# Point mutations in a minibinder against a Streptomyces MarR-family regulator

The target was a MarR-family DNA-binding transcriptional regulator from Streptomyces.

Target sequence: MPSPADPEAFSLAYHLLHLSYLVIADLESHIHRPRGWTLPGFRLMFKLWLLGPTQPARLAEISAMSRSSVTNAVNTLERDGLVERRRLPDDGRAIAIGLTAAGAEAVQEAFAEQSRREQQWFTTLDAEERATLTDLIIRVLTARPEDAA

Starting binder sequence: GPEELAAEVIALLEGRKLDFKRLGELIRRIRRLARGSREDLRRFLRALAEAAPPGSDLRREARTLADRARTFPPINIADVAGDFILLYVKVLSR

Predicted starting complex, target first:
Amino acid sequence: MPSPADPEAFSLAYHLLHLSYLVIADLESHIHRPRGWTLPGFRLMFKLWLLGPTQPARLAEISAMSRSSVTNAVNTLERDGLVERRRLPDDGRAIAIGLTAAGAEAVQEAFAEQSRREQQWFTTLDAEERATLTDLIIRVLTARPEDAA
Amino acid sequence: GPEELAAEVIALLEGRKLDFKRLGELIRRIRRLARGSREDLRRFLRALAEAAPPGSDLRREARTLADRARTFPPINIADVAGDFILLYVKVLSR
């Protein structure tokens, strides 16, 4: 088997992917699954909570989901009383997806709990170390054209 | 300052060739601004909205984020703003 072209880059990718996988699994098992949600469903509700009513096509773009996946998630969330269709204030013909009051409360609770778990995952790093690591990750993420996002 | 940073972002978006390395540098500067001052971030977002094309998703979303930055942690709003700027670049490069 050939050796890595850059052993330090190999090591970085090896550990970064492993950490990401473990953090994602932790959040899914403790936050999302007990609430009956998928990770995409939570991310969709978080975006709606942050941005307010959003058209389905735009929601697909900002959530990195297919249109069919957005439609399926919205239908499930609407059935559960967490989202509803609304008219946009600036364009009365445009239909947007928005959180209900119940949806807004649910996502706020889940976000608060998720944020505490994320903080606990990184507590071994001090604030300066966390900021530096974050800035380094962003540098890598933004240096690549369309393939990286 | 914040208004100059917004102008730099818009100038990059209007450029003939999209420079993703420069975009990444600007995104990191937005985060630095947010660490320094909630109000500076809000000024940046309002300036970005004013300079963005009328009717664009960028304009509407920058306005919304400026409002959210009143109470939501500025560094996290800056992260979302960076994502929207990057997405807008990808749409333009199609």

All structures were computer models, and effects on binding were predicted from them rather than measured.

## V to K at position 91

Mutation of V to K at position 91, in binder helix 5, came out ahead of the starting design in the prediction. V91 had made no consistent contact, whereas K91 formed a salt bridge with target E61. That pairing apparently outweighed the repulsion from nearby target R58. This variant became the baseline.

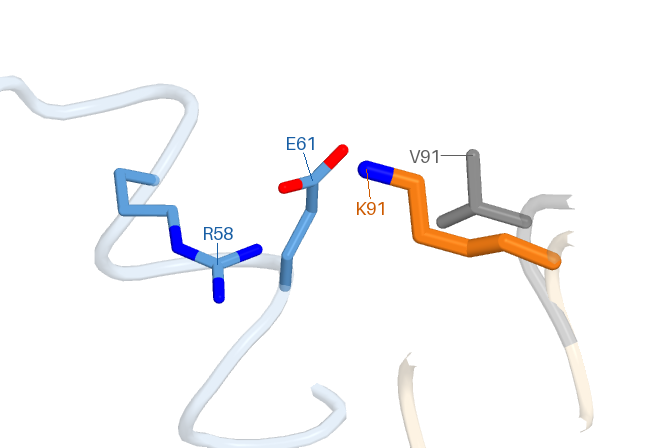
V to K at position 91 with target R58 and E61; close-ups show the old side chain in gray, the new one in orange and target residues in blue. Only one of the repeated predictions is pictured each time, with dashes for its possible hydrogen bonds; a bond that most other predictions lack is treated as absent in the text.

## D to H at position 57

Changing D to H at position 57, in helix 4, left predicted affinity about the same. Both residues lay against target R58, but histidine gave up the salt bridge to it while removing a negative charge near target E61. The lost attraction and the relieved repulsion may have cancelled. The baseline kept D57.

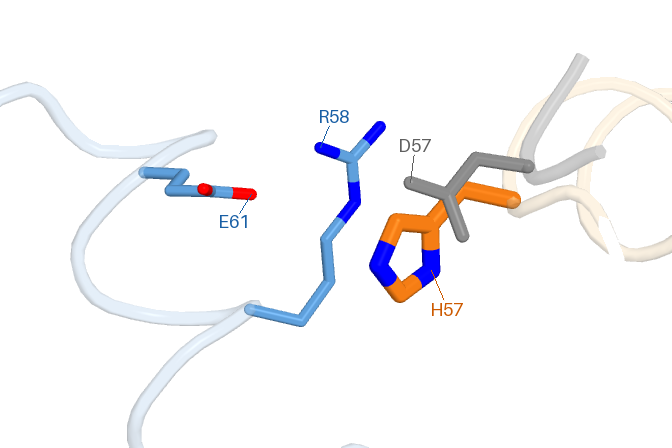
D to H at position 57, with target R58 and E61.

## G to H at position 24

The variant with G to H at position 24, in helix 2, was level with the baseline in the prediction and was not retained. Glycine had only grazed target T142; histidine hydrogen-bonded to target D135 and contacted target I138 and R139. Binder R28 gained a salt bridge to target D135 while binder R31 and R35 lost theirs, suggesting that interactions were merely redistributed.

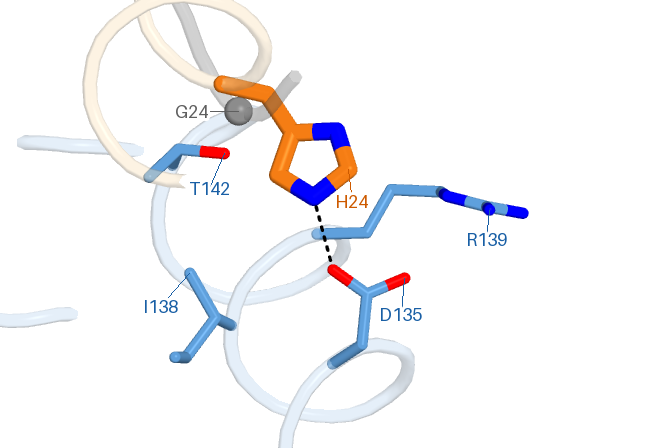
G to H at position 24, with target D135, I138, R139 and T142.

## F to N at position 72

Mutation of F to N at position 72, in a binder loop, was expected to reduce affinity. The phenyl ring had rested against target F46, W49, L50 and F111, of which asparagine only brushed W49. The salt bridge from binder R35 to target D135 also disappeared. A small polar amide was probably a poor cover for this hydrophobic patch, and F72 stayed.

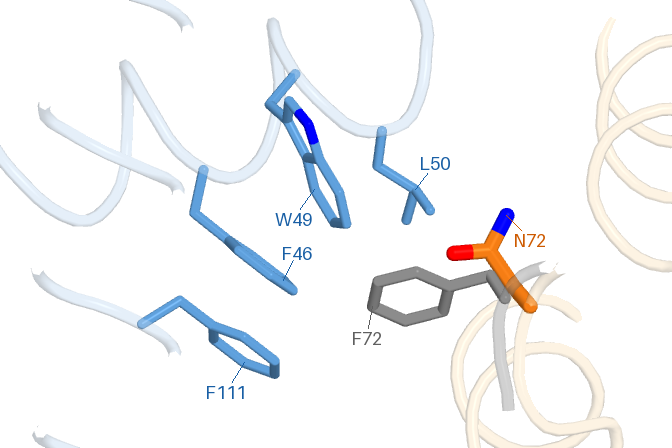
F to N at position 72, with target F46, W49, L50 and F111.

## L to A at position 87

With L to A at position 87, in helix 5, the binder came out far ahead in the prediction. Alanine still contacted target E61 and I62. Elsewhere, binder V80 reached target L51, and binder D83 gained packing and a salt bridge with target K47. Binder K91 no longer sat close to the like charge of target R58.

The costs were a hydrogen bond from binder R68 to the target L50 backbone and contact between binder F84 and target I62. The smaller side chain plausibly let helix 5 settle more favorably against the target. A87 joined K91 in the baseline.

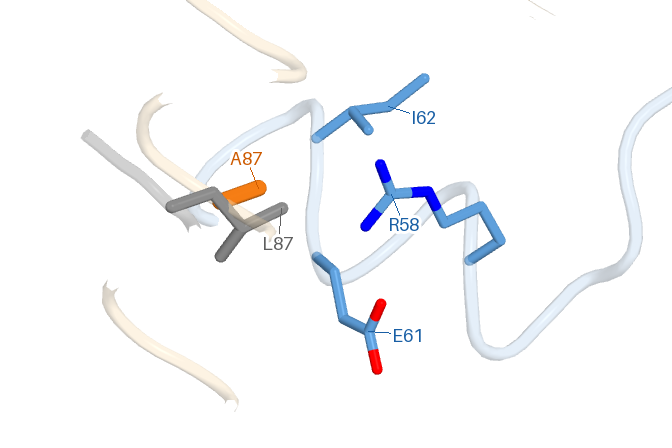
L to A at position 87, with target R58, E61 and I62.

## A to M at position 87

Changing A to M at position 87 was expected to reduce affinity sharply, and alanine was kept. Methionine touched target I62 but not target E61. Binder V80 lost target L51, binder D83 lost both interactions with target K47, and the earlier contacts of binder R68 and F84 returned. This resemblance to the leucine arrangement suggested that bulk here hindered the seating of the helix.

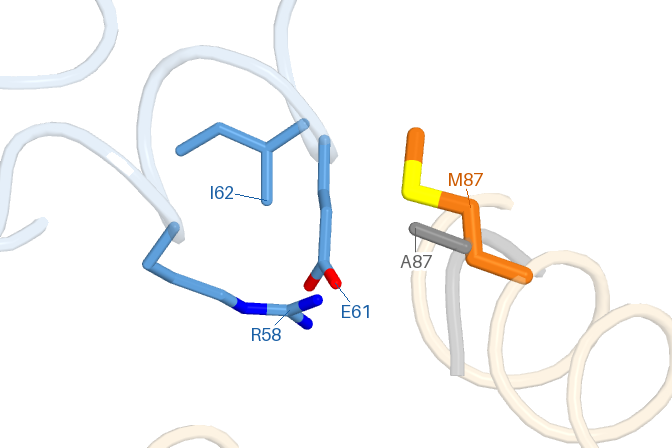
A to M at position 87, with target R58, E61 and I62.

## L to A at position 18

Mutation of L to A at position 18, in a loop, made no appreciable difference to the prediction. Neither residue contacted the target consistently. Small gains elsewhere, including binder F20 against target P145, were accompanied by lost packing at binder R28 and R31. The baseline was unchanged.

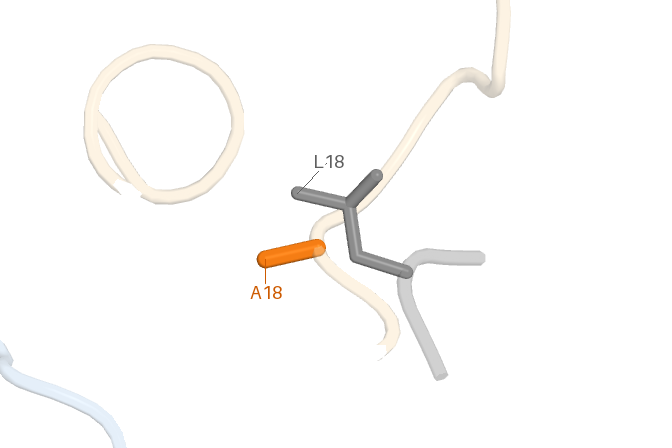
L to A at position 18, with no target residue near enough to be drawn.

## R to M at position 28

Predicted affinity held steady after mutation of R to M at position 28, in helix 2. Arginine had lain against target D135 and the similarly charged target R139. Methionine removed that repulsion and contacted target D135 and I138, while binder R31 lost contact with target T134. Charge at this position seemed to matter little, and the mutation was not carried forward.

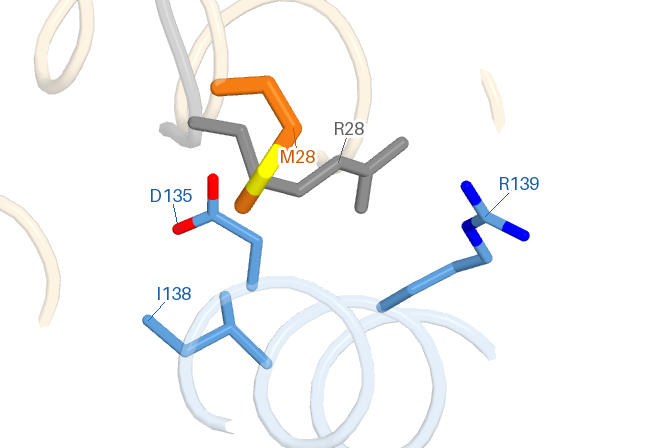
R to M at position 28, with target D135, I138 and R139.

## V to M at position 80

The variant with V to M at position 80, in helix 5, came out behind in the prediction. Valine had contacted target L50 and L51, but methionine kept only the former. Binder D83 no longer packed against target K47, and a backbone hydrogen bond between binder F84 and target R58 was lost, although binder R68 and F84 gained other contacts. The long, unbranched side chain may have disturbed the fit of the helix. V80 was retained.

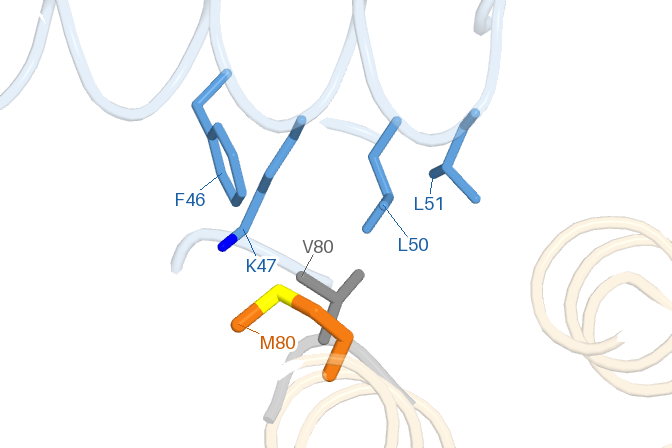
V to M at position 80, with target F46, K47, L50 and L51.

## R to L at position 31

Changing R to L at position 31, in helix 2, was predicted to be roughly neutral and was not adopted. Leucine kept contact with target I138 but lost target T134 and the salt bridge to target D135. Binder R35 also lost its bridge to that aspartate. Binder R32 formed one instead, which may have compensated, along with new packing by binder R28 and I77.

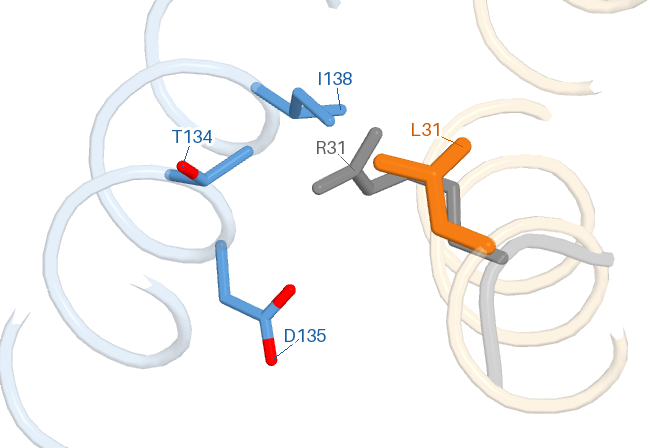
R to L at position 31, with target T134, D135 and I138.

## F to Y at position 84

Mutation of F to Y at position 84, in helix 5, came out far behind in the prediction. Tyrosine still contacted target L51 and added target I62, but the backbone hydrogen bond with target R58 was gone. Binder F72, V80 and D83 lost packing against target L50, L51 and K47, respectively, while binder R68 gained contacts. Accommodating the extra hydroxyl in a largely nonpolar site probably displaced these neighbors. The baseline kept F84.

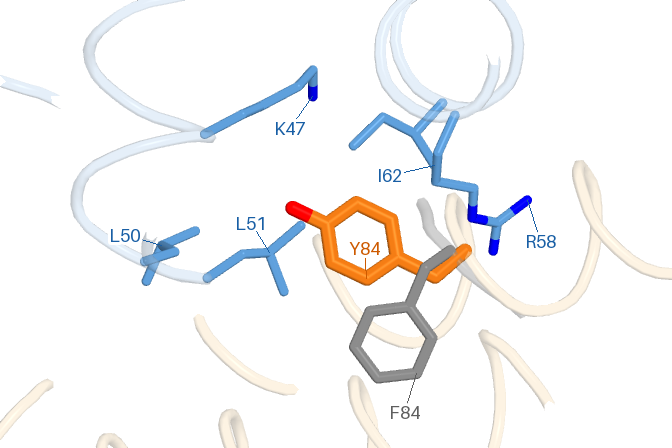
F to Y at position 84, with target K47, L50, L51, R58 and I62.

## R to V at position 68

Changing R to V at position 68, in helix 4, was expected to reduce affinity greatly, and the variant was set aside. Arginine had hydrogen-bonded to the backbone of target W49 and leaned on target L50. The valine variant could not be placed reliably on the target, so its contacts were unknown. Valine's inability to form side-chain hydrogen bonds and its low helix propensity were possible causes.

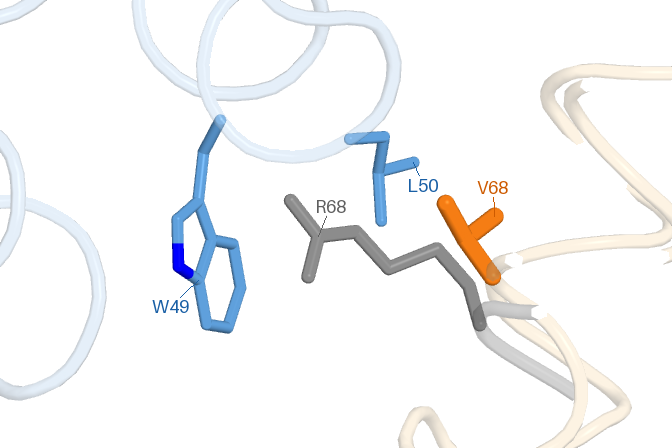
R to V at position 68, with target W49 and L50.

## F to R at position 72

The loop mutation F to R at position 72 fell far behind the baseline in the prediction and was not kept. Arginine contacted target W49 and L50 and hydrogen-bonded to the former's backbone, but lost target F46 and F111. The binder shifted, losing the salt bridges from its R31 and R35 to target D135 and the packing of its D57 against target R58. Like asparagine, arginine seemed unable to replace a nonpolar ring among these aromatic residues.

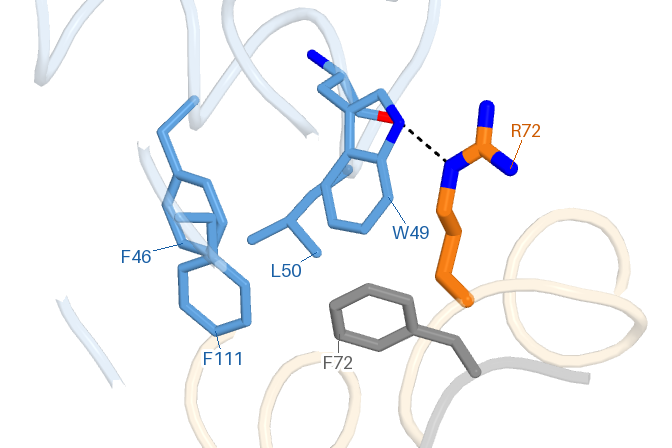
F to R at position 72, with target F46, W49, L50 and F111.

## E to D at position 61

Mutation of E to D at position 61, in binder helix 4, was expected to reduce affinity. Aspartate preserved both the contact with target L51 and the salt bridge to target R58. However, binder F84 lost its interactions with those same two residues, while binder F20 gained target P145. Maintaining the bridge with a shorter side chain may have pulled the neighboring surfaces out of register. Glutamate stayed.

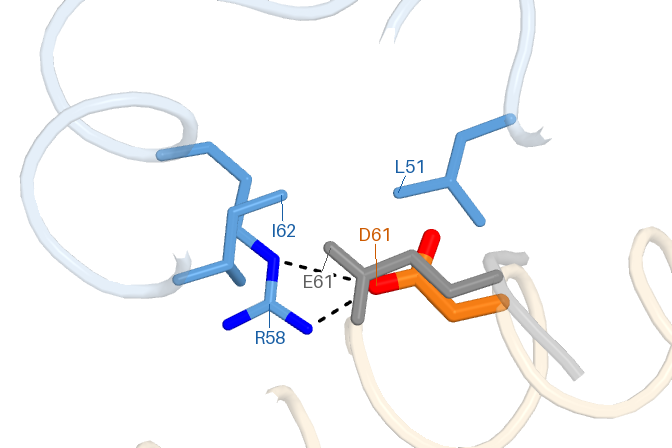
E to D at binder position 61, with target L51, R58 and I62.

## R to N at position 68

The variant with R to N at position 68 came out about even with the baseline in the prediction. Asparagine still contacted target L50 and hydrogen-bonded to its backbone in place of that of target W49. Together with the valine result, this suggested that the position needed a hydrogen-bonding side chain more than a positive charge. R68 remained in the baseline.

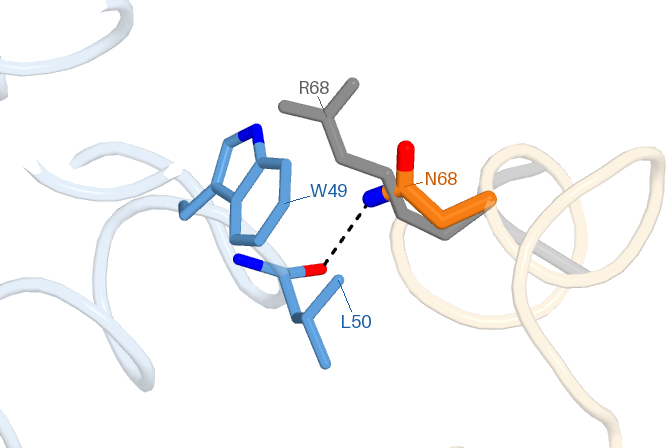
R to N at position 68, with target W49 and L50.

## Y to D at position 88

Changing Y to D at position 88, in helix 5, was expected to enhance affinity. Tyrosine had made only glancing contact with target R58, whereas aspartate formed a salt bridge with it, alongside those from binder D57 and E61. This added charge pairing was the likeliest explanation. Binder F20 also gained target T142 and P145, and binder R68 hydrogen-bonded to the target L50 backbone, while binder R28 and R31 lost some packing. D88 entered the baseline.

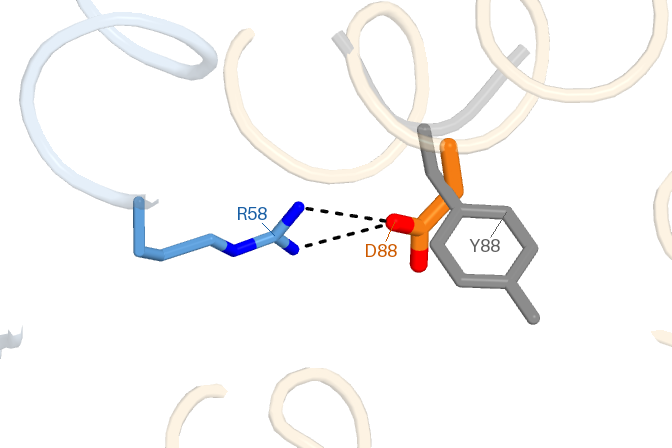
Y to D at position 88, with target R58.

## V to I at position 80

Mutation of V to I at position 80 left the prediction essentially unchanged. In this baseline valine contacted only target L51, and isoleucine added target F46 and L50 without evident benefit. Unlike methionine, isoleucine shares valine's branching near the backbone, which may explain why it was tolerated. V80 was kept.

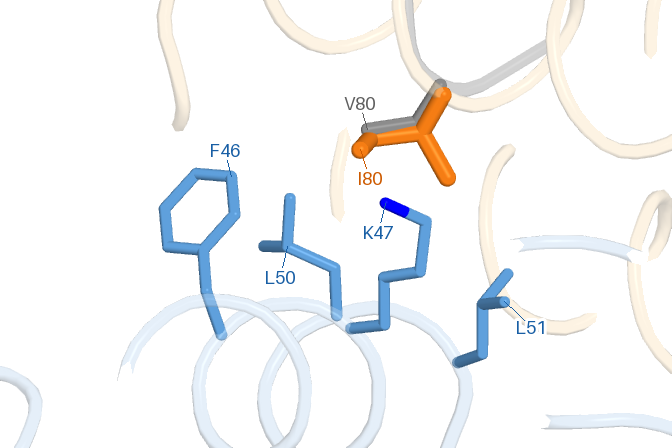
V to I at position 80, with target F46, K47, L50 and L51.

## The design with A87, D88 and K91

The best design combined V to K at position 91, L to A at position 87 and Y to D at position 88, all in helix 5. It came out far ahead of the starting design in the prediction, and its interface was modelled with confidence.

Final binder sequence: GPEELAAEVIALLEGRKLDFKRLGELIRRIRRLARGSREDLRRFLRALAEAAPPGSDLRREARTLADRARTFPPINIADVAGDFILADVKKLSR

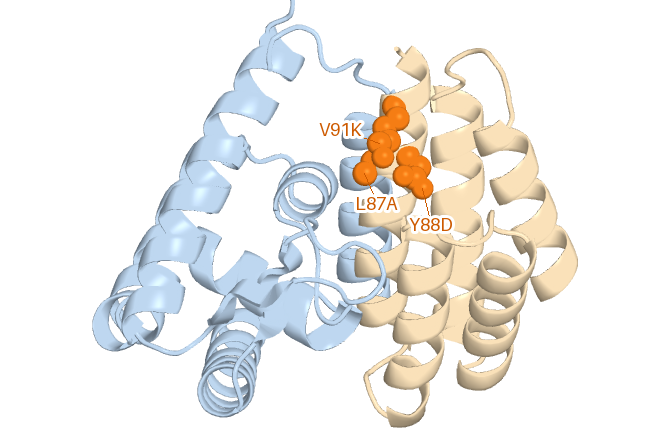
The final complex, with the target in pale blue, the binder in pale orange and side chains that differ from the start as orange spheres.

The predictions favored a closely fitted nonpolar center: binder F72 against target F46, W49, L50 and F111, and binder F84 with valine or isoleucine at position 80 against target L51. They preferred a small residue at binder position 87, facing target E61 and I62, and arginine or asparagine at binder position 68 to hydrogen-bond to the target backbone.

Around this center, the favored design paired opposite charges: binder D57, E61 and D88 with target R58, binder D83 with target K47, and binder K91 with target E61. Binder positions 18, 24, 28, 31 and 57 each tolerated the one mutation tried. In the binder, the predictions disfavored polar or charged residues at 72, bulk at 87, methionine at 80, tyrosine at 84, valine at 68 and a shortened acidic side chain at 61.